The site on cyanobacterial 7,8-dihydroneopterin aldolase posed a mixed chemical problem. Acidic side chains lay beside nonpolar helix surface, and the adjoining loops exposed backbone groups. A binder had to cover the nonpolar parts while replacing the hydrogen bonds to water that buried polar groups would lose.

Target sequence: MDSIQLTGIRYYGYTGYLPEERVLGQWFEVDLTIWLDLATAGQSDAIEDTFDYRGAIAAIKQLITTSKFSLIERLASAIAESVLEFPQVKQVQVRLTKVAPPIPDFTGKISIEIVRTQI

Starting nanobody (VHH): QLQLVESGGGLVQPGGSLRLSCEASGFTVSDYAMGWYRQAPGKQRELVAYILRIGTTNYADSVKGRFTISRDNAKNTVYLQMNSLRPEDTAIYYCAKQNGDESYKRSYYWGKGTPVTVSS

Computed backbone of the complex, before any changes:
């Protein structure tokens, strides 16, 4: 099954359990893999036959910047749910990363990765 | 008892404008992804514009910048504002609701359609 990858999507948001996360916010990074049928656009070279992934980027921006979930699992699920609402999308993988989480003496990143499929 | 009633179609000259309405009953339009599709004679039904539950919109590139999808939750209605109409926009326009009865299973409920003809 064909796919499109959108990587390195960064927006500032307030999802998190810690007070620093909810009040001060942090940068999130999203990497999407979207599985869909690309054969028609690949054969026709018609722009109307391809998926406009800019809508997926806009959905991610809105969800990260306006949501205040307690858990990044919930935010990642909301992103996957919105991307699956686009008619062309069959499956999505969402990797959601806290780029610099405000945990004392921790300099790493925290990521979750989920996969959701249209049935 | 779901119902989608499209209106606002008709005959219009190139460069003109129309506003299509899709009044919904039996469900709340903001709880579902909603869309407008069109079908010209002898062609497959194609997506024109789509609005997600969260309000994010998406458009076919052939209509981008000319058409605007919106919804009015108080009237339970989805609109398609069509500006700068061209003869190739001639089609029957259908309102569609994405069903949400089963998680991750996509199906659509369709209205009966409203015809739009763009000719001089």
């Amino acid at each position: 099954m064909d796919s499109i990858q959108l990587t390195g999507i960064r927006y500032y948001g307030y999802t998190g359990y810690l007070p620093e996360e909810r009040v001060l916010g942090q940068w999130f990074e999203v990497d999407l893999t979207i599985w869909l049928d690309l054969a028609t656009a690949g054969q026709s070279d018609a722009i109307e036959d391809t998926f406009d992934y800019r809508g997926a980027i806009a959905a991610i921006k809105q969800l990260i910047t306006t949501s205040k979930f307690s858990l990044i699992e919930r935010l990642a699920s909301a992103i996957a749910e919105s991307v699956l609402e686009f008619p062309q999308v069959k499956q999505v993988q969402v990797r959601l990363t806290k780029v610099a989480p405000p945990i004392p003496d921790f300099t790493g990143k925290i990521s979750i990765e989920i996969v959701r499929t249209q049935i | 008892q779901l119902q989608l009633v499209e209106s606002g179609g008709g005959l219009v000259q190139p460069g003109g404008s129309l506003r299509l309405s899709c009044e919904a009953s039996g469900f709340t339009v903001s709880d579902y992804a909603m869309g407008w599709y069109r079908q010209a004679p002898g062609k497959q039904r194609e997506l024109v514009a789509y609005i997600l539950r969260i309000g994010t919109t998406n458009y076919a590139d052939s209509v981008k910048g000319r058409f605007t999808i919106s919804r009015d939750n108080a009237k339970n209605t989805v609109y398609l504002q069509m500006n700068s109409l061209r003869p190739e926009d001639t089609a029957i326009y259908y309102c569609a609701k994405q069903n949400g009865d089963e998680s991750y299973k996509r199906s659509y409920y369709w209205g009966k359609g409203t015809p739009v003809t763009v000719s001089s």

Residues are numbered sequentially along each chain, not by an antibody scheme. All structures and outcomes here were computed predictions, and none was tested experimentally.

## Mutant 1: R106Q

For R106Q, predicted affinity declined from the start. In the binder's CDR3, Arg106 had hydrogen-bonded to the backbone of target Leu84, Phe86, Pro87 and Val89 and rested against Pro87 and Gln118. The mutant had no reliable pose. Glutamine, shorter and neutral, probably could not span those backbone groups.

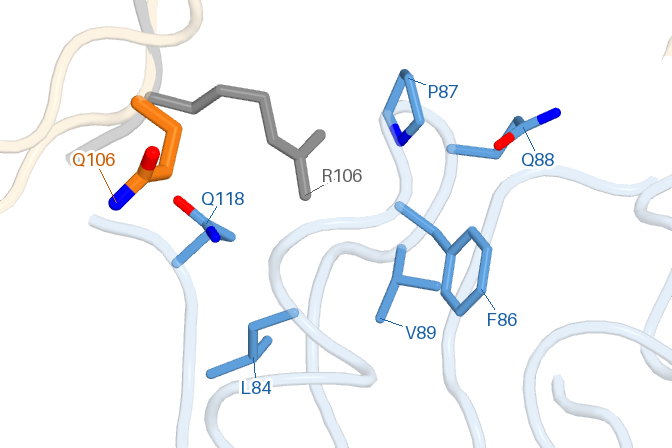
R106Q overlaid on the earlier pose, with the old side chain gray, the new one orange, and target residues including Leu84, Pro87 and Val89 blue. Here and below, any dashes link polar atoms that lie close in one sampled model; a bond that most other predictions lack is treated as absent in the text.

## Mutant 2: R106A

The computed affinity of R106A, set against the start, came out behind. Alanine removed all side-chain hydrogen bonding to the target loop, a likely cause, although the new binding geometry was uncertain.

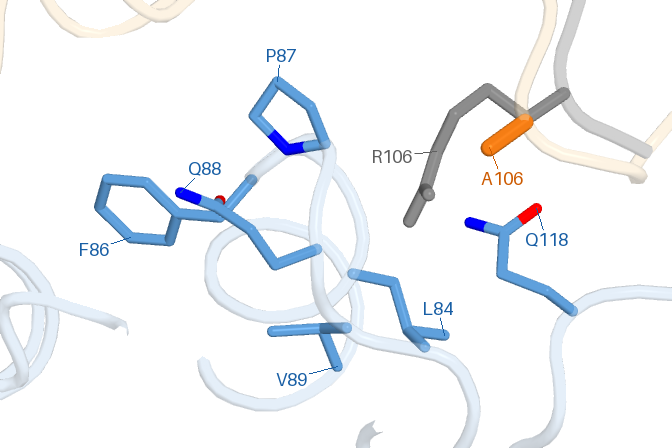
R106A overlaid on the earlier pose near target Leu84, Phe86 and Pro87.

## Mutant 3: A33K

A33K was predicted to bind worse. Ala33 in CDR1 had sat against target Glu85. Lysine offered a complementary charge, but no dependable pose emerged, suggesting too little room for a long side chain.

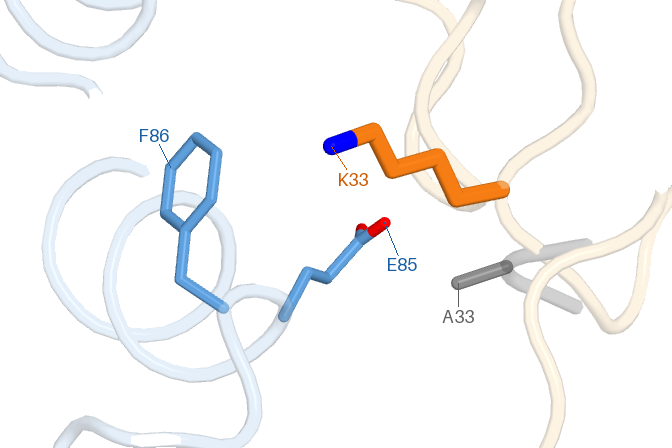
A33K beside target Glu85 and Phe86.

## Mutant 4: Y50V and R53D

With Y50V and R53D, the modelled interaction lost strength. In CDR2, Tyr50 had hydrogen-bonded to the backbone of target Glu85 and touched Pro87, while binder Arg53 held Glu85 through a salt bridge and its own backbone. The mutant could not be placed confidently. Valine's lack of a hydroxyl, aspartate's repulsion of the glutamate, or both may have been responsible.

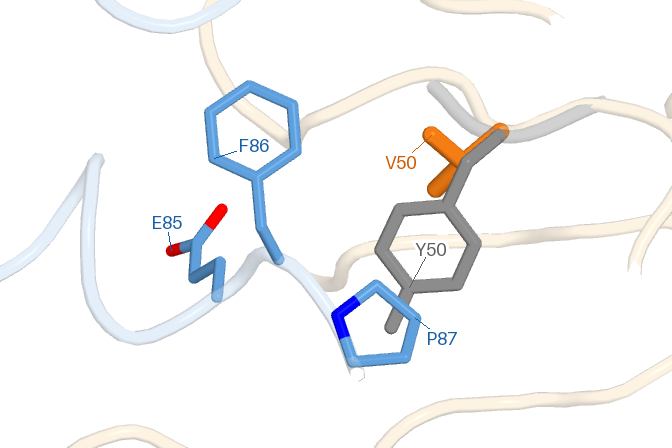
Y50V overlaid on the earlier pose near target Glu85, Phe86 and Pro87.

## Mutant 5: L52Y and Y104H

For L52Y with Y104H, predicted affinity declined. Leu52 in CDR2 had lain against target Glu85 and Phe86. Tyr104 in CDR3 had contacted target Leu84, Arg116 and Ile119, hydrogen-bonding to Arg116 and, backbone to backbone, to Ile119. Without a trustworthy new pose, crowding at 52 and lost contact at 104 both remained possible.

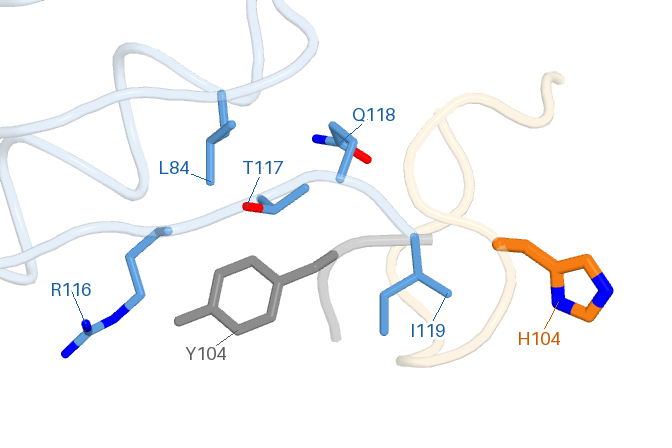
Y104H overlaid on the earlier pose near target Leu84, Arg116 and Ile119.

## Mutant 6: Q98H

Q98H came out behind the start in computed affinity. Gln98 in CDR3 had touched target Glu85 and hydrogen-bonded to its backbone. Histidine's contacts were unresolved, but its rigid ring may have been unable to position a donor as the flexible amide had.

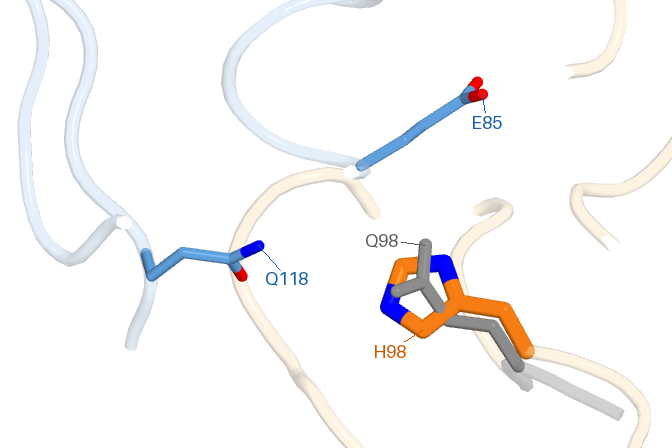
Q98H with target Glu85 and Gln118.

## Mutant 7: Q98Y and R106N

The mutant carrying Q98Y and R106N was expected to bind worse. Both original side chains had bonded to the target backbone around Glu85. No clear pose formed; tyrosine may have been too bulky, asparagine too short, or both.

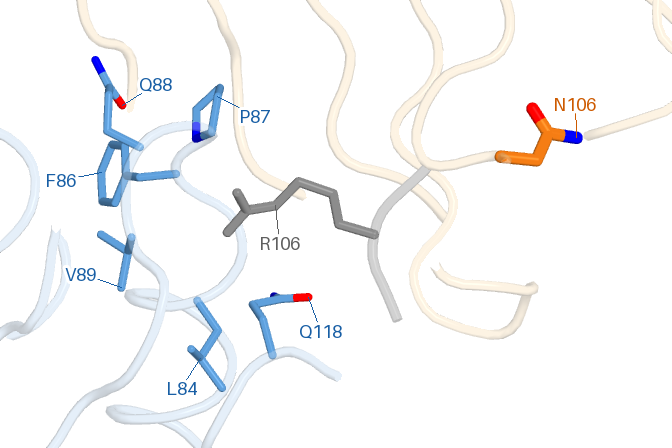
R106N overlaid on the earlier pose near target Leu84, Pro87 and Val89.

## Mutant 8: Y50K

The modelled interaction of Y50K weakened against the start. Its geometry was uncertain. Lysine can donate hydrogen bonds, but it lacks the ring that had covered target Pro87 and presumably steadied the hydroxyl against the Glu85 backbone.

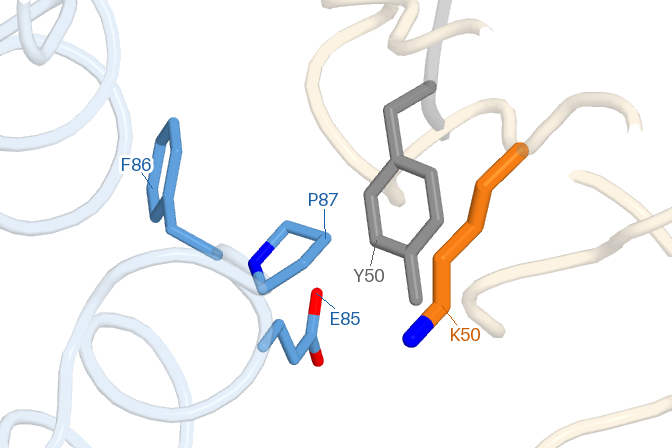
Y50K with target Glu85, Phe86 and Pro87.

## Mutant 9: R106T

For R106T, predicted affinity fell. Like glutamine and alanine, threonine gave no reliable pose, consistent with the target loop needing arginine's reach and spread of hydrogen-bond donors.

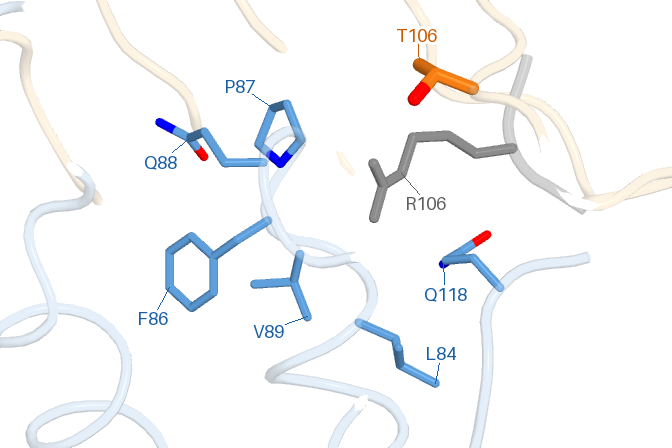
R106T overlaid on the earlier pose near target Phe86, Pro87 and Gln118.

## Mutant 10: I54Y and S103Y

I54Y with S103Y came out behind in computed affinity, leaving the start as the best design so far. Ile54 in CDR2 had nestled against target Ala59 and Leu63, whereas Ser103 in CDR3 only grazed target Ile119. Tyrosine might have crowded the helix, but the pose was unresolved and neither change was isolated.

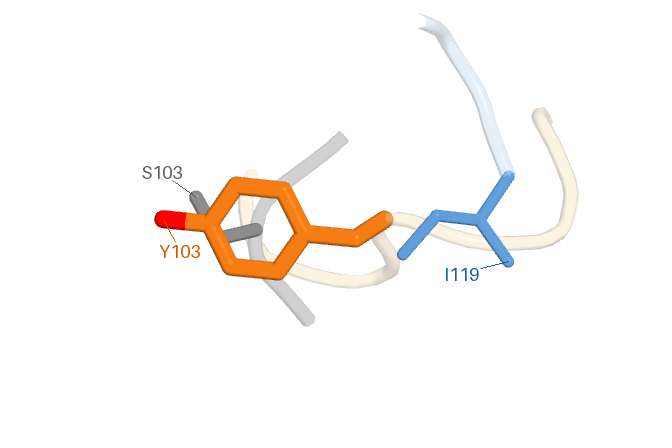
S103Y overlaid on the earlier pose near target Ile119.

## Mutant 11: N58Q

N58Q was predicted to bind better and was carried forward. Asn58 in CDR2 had hydrogen-bonded to the backbone of target Asp52. Glutamine kept the contact with target Phe86 and bonded to Gln88 instead, probably helped by its extra methylene. Elsewhere, binder Thr56 gained contact with target Gly55, and binder Asp61 lost its salt bridge to target Arg54.

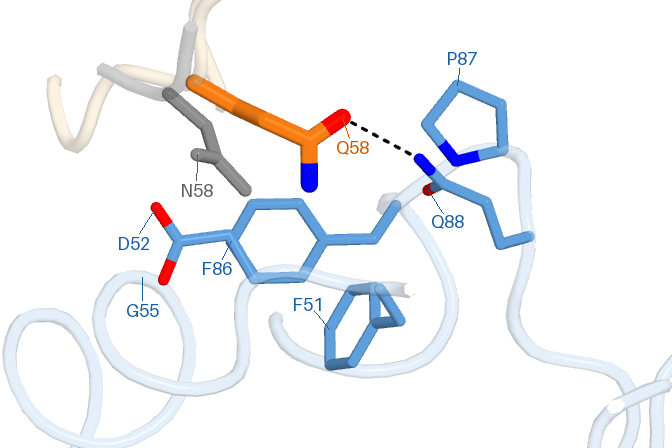
N58Q with target Asp52, Phe86 and Gln88.

## Mutant 12: T56V

With T56V, the modelled interaction gained strength over the best design so far, and the change was kept. Threonine and valine at this CDR2 position both lay against target Gly55, Ala58 and Ala59. Since the partners were unchanged, the gain plausibly came from replacing a hydroxyl with a methyl on nonpolar helix surface.

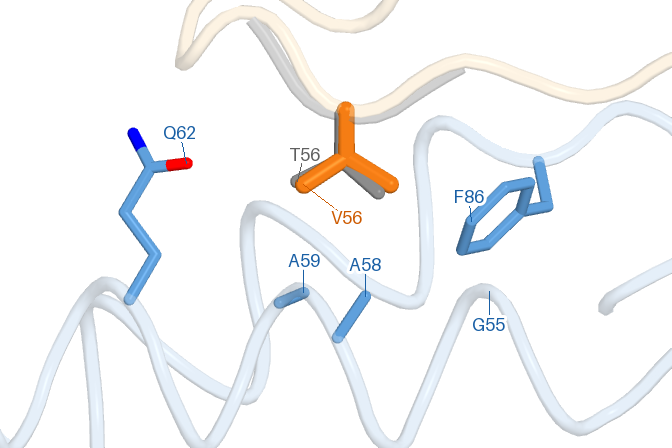
T56V with target Gly55, Ala58 and Ala59.

## Mutant 13: R53Y

For R53Y, predicted affinity declined sharply. Binder Arg53 had leaned on target Glu85 and formed a salt bridge with it. The mutant had no convincing pose, and tyrosine's lack of positive charge was a likely reason.

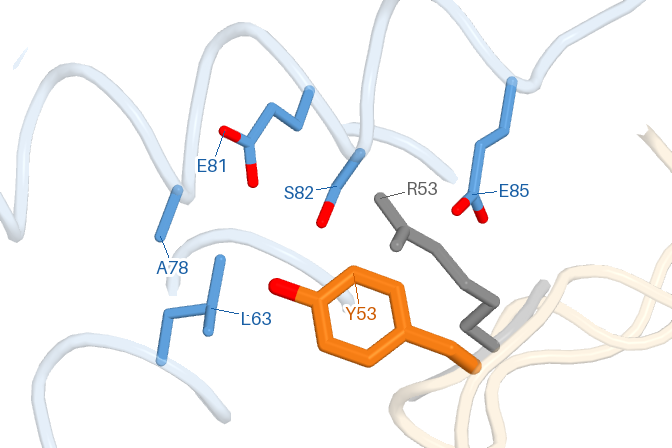
R53Y with target Glu81, Ser82 and Glu85.

## Mutant 14: R53L

The computed affinity of R53L came out far behind the best design so far. Leucine could not be placed reliably either. Hydrocarbon contact alone apparently could not replace charge pairing with target Glu85.

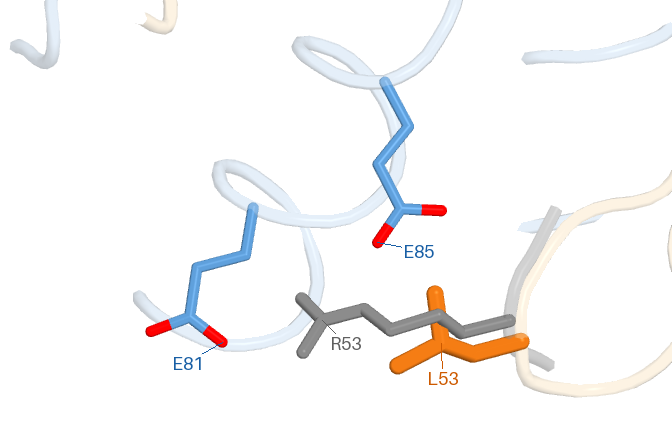
R53L overlaid on the earlier pose near target Glu81 and Glu85.

## Mutant 15: L52Y and K105W

L52Y with K105W was expected to bind far worse. Binder Leu52 had fitted against target Ser82, Glu85 and Phe86, and Lys105 in CDR3 had shared a backbone hydrogen bond with target Ile119. The new contacts were uncertain. A second loss involving L52Y suggested crowding, though that change was never made alone.

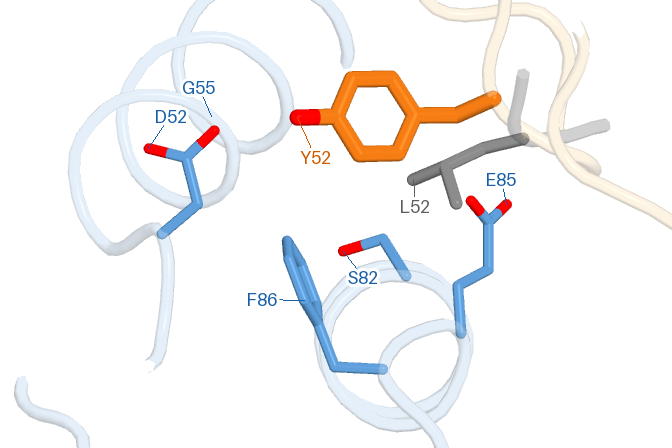
L52Y with target Ser82, Glu85 and Phe86.

## Mutant 16: I54N and Q98Y

With I54N and Q98Y, the modelled interaction lost much of its strength. No dependable pose emerged. Asparagine would put a polar amide against target Ala59 and Leu63, while tyrosine could disrupt the bond from binder Gln98 to the target Glu85 backbone. Either could have contributed.

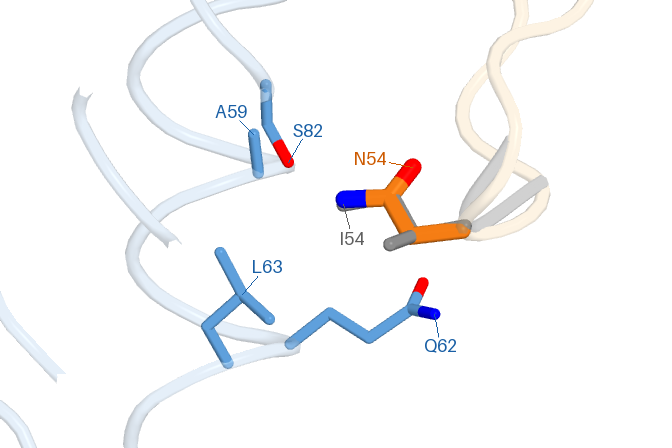
I54N overlaid on the earlier pose near target Ala59, Gln62 and Leu63.

## Mutant 17: G100T and Y104G

For G100T with Y104G, predicted affinity improved, and both CDR3 changes were kept. Position 100 had no persistent target contact before or after. By this stage binder Tyr104 retained only its backbone hydrogen bond to target Ile119, which glycine preserved. The contacts did not explain the gain, and neither change could be credited alone.

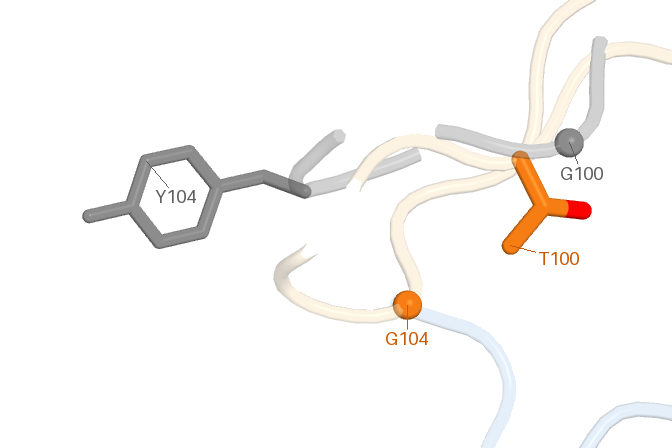
Y104G and G100T, with the old binder overlaid on the new pose and no target residue close enough to draw.

## Mutant 18: R53K and V56N

R53K with V56N came out far behind the best design so far in computed affinity. Binder Arg53 had by now bridged both target Glu81 and Glu85; lysine held only Glu85. Binder Asn56 touched target Ala58 and bonded to its backbone, but gave up valine's contacts with Gly55 and Ala59. Binder Gln58 also lost its bond to target Gln88. Poorer charge pairing and poorer nonpolar coverage may both have mattered.

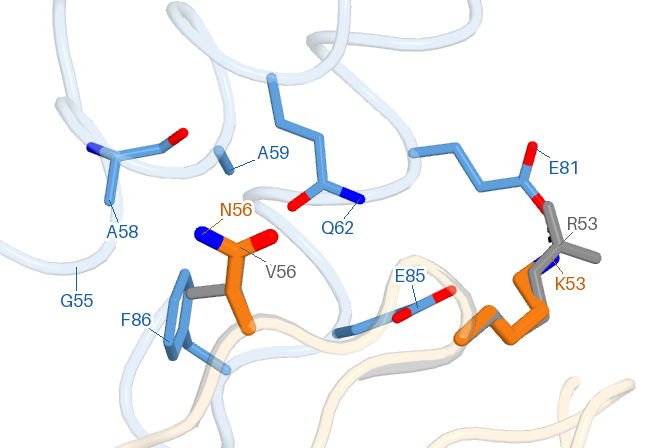
V56N and R53K with target Gly55, Ala58, Ala59, Glu81 and Glu85.

## Mutant 19: L52I and K105Y

L52I with K105Y was predicted to bind about the same and was not carried forward. Isoleucine kept leucine's contacts with target Ser82, Glu85 and Phe86, and tyrosine settled against target Ile119, which lysine had only brushed. Binder Ile54 and Val56 gained packing against target Gln62 and Phe86, respectively, without a net benefit.

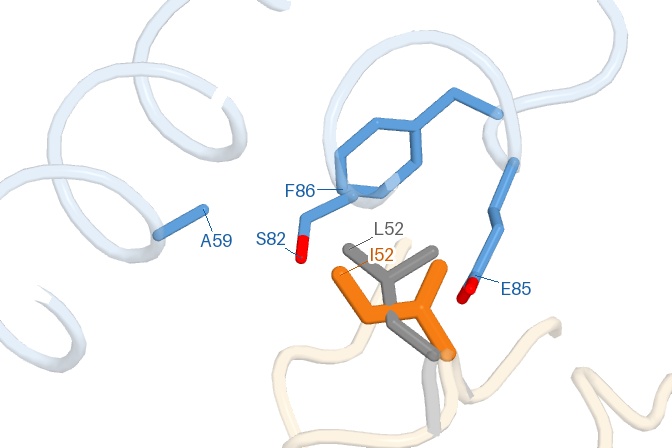
L52I with target Ser82, Glu85 and Phe86.

## The best design and what the target favored

The best design overall was mutant 17, carrying T56V, N58Q, G100T and Y104G. It was predicted to bind far better than the start, with a confidently modelled interface.

Final sequence: QLQLVESGGGLVQPGGSLRLSCEASGFTVSDYAMGWYRQAPGKQRELVAYILRIGVTQYADSVKGRFTISRDNAKNTVYLQMNSLRPEDTAIYYCAKQNTDESGKRSYYWGKGTPVTVSS

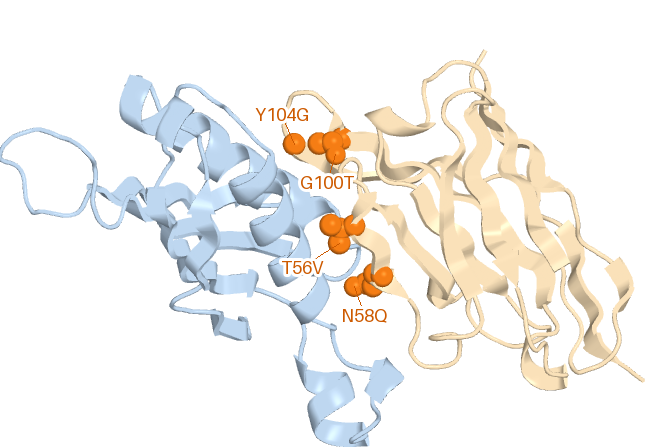
The final complex, with the target pale blue, the binder pale orange and side chains differing from the start as orange spheres.

The predictions favored a binder organized around target Glu85 and the loop after it. On the binder, that meant arginine at 53 to pair with target Glu81 and Glu85, a small residue at 33, and Tyr50, Gln98 and Arg106 to hydrogen-bond to the target backbone. Aliphatic side chains suited the neighboring surface: leucine or probably isoleucine at binder position 52, isoleucine at 54 and valine at 56. Glutamine at 58 reached target Gln88, while binder position 104 contributed through its backbone.

The predictions disfavored replacing either arginine, putting lysine at 33 or 50, and putting histidine at 98. Aromatic rings at 52 or 54 and polar amides at 54 or 56 also appeared in poorer designs, although only alongside other changes. Even on this acidic site, positive charge seemed useful only where the side chain's shape and reach fitted.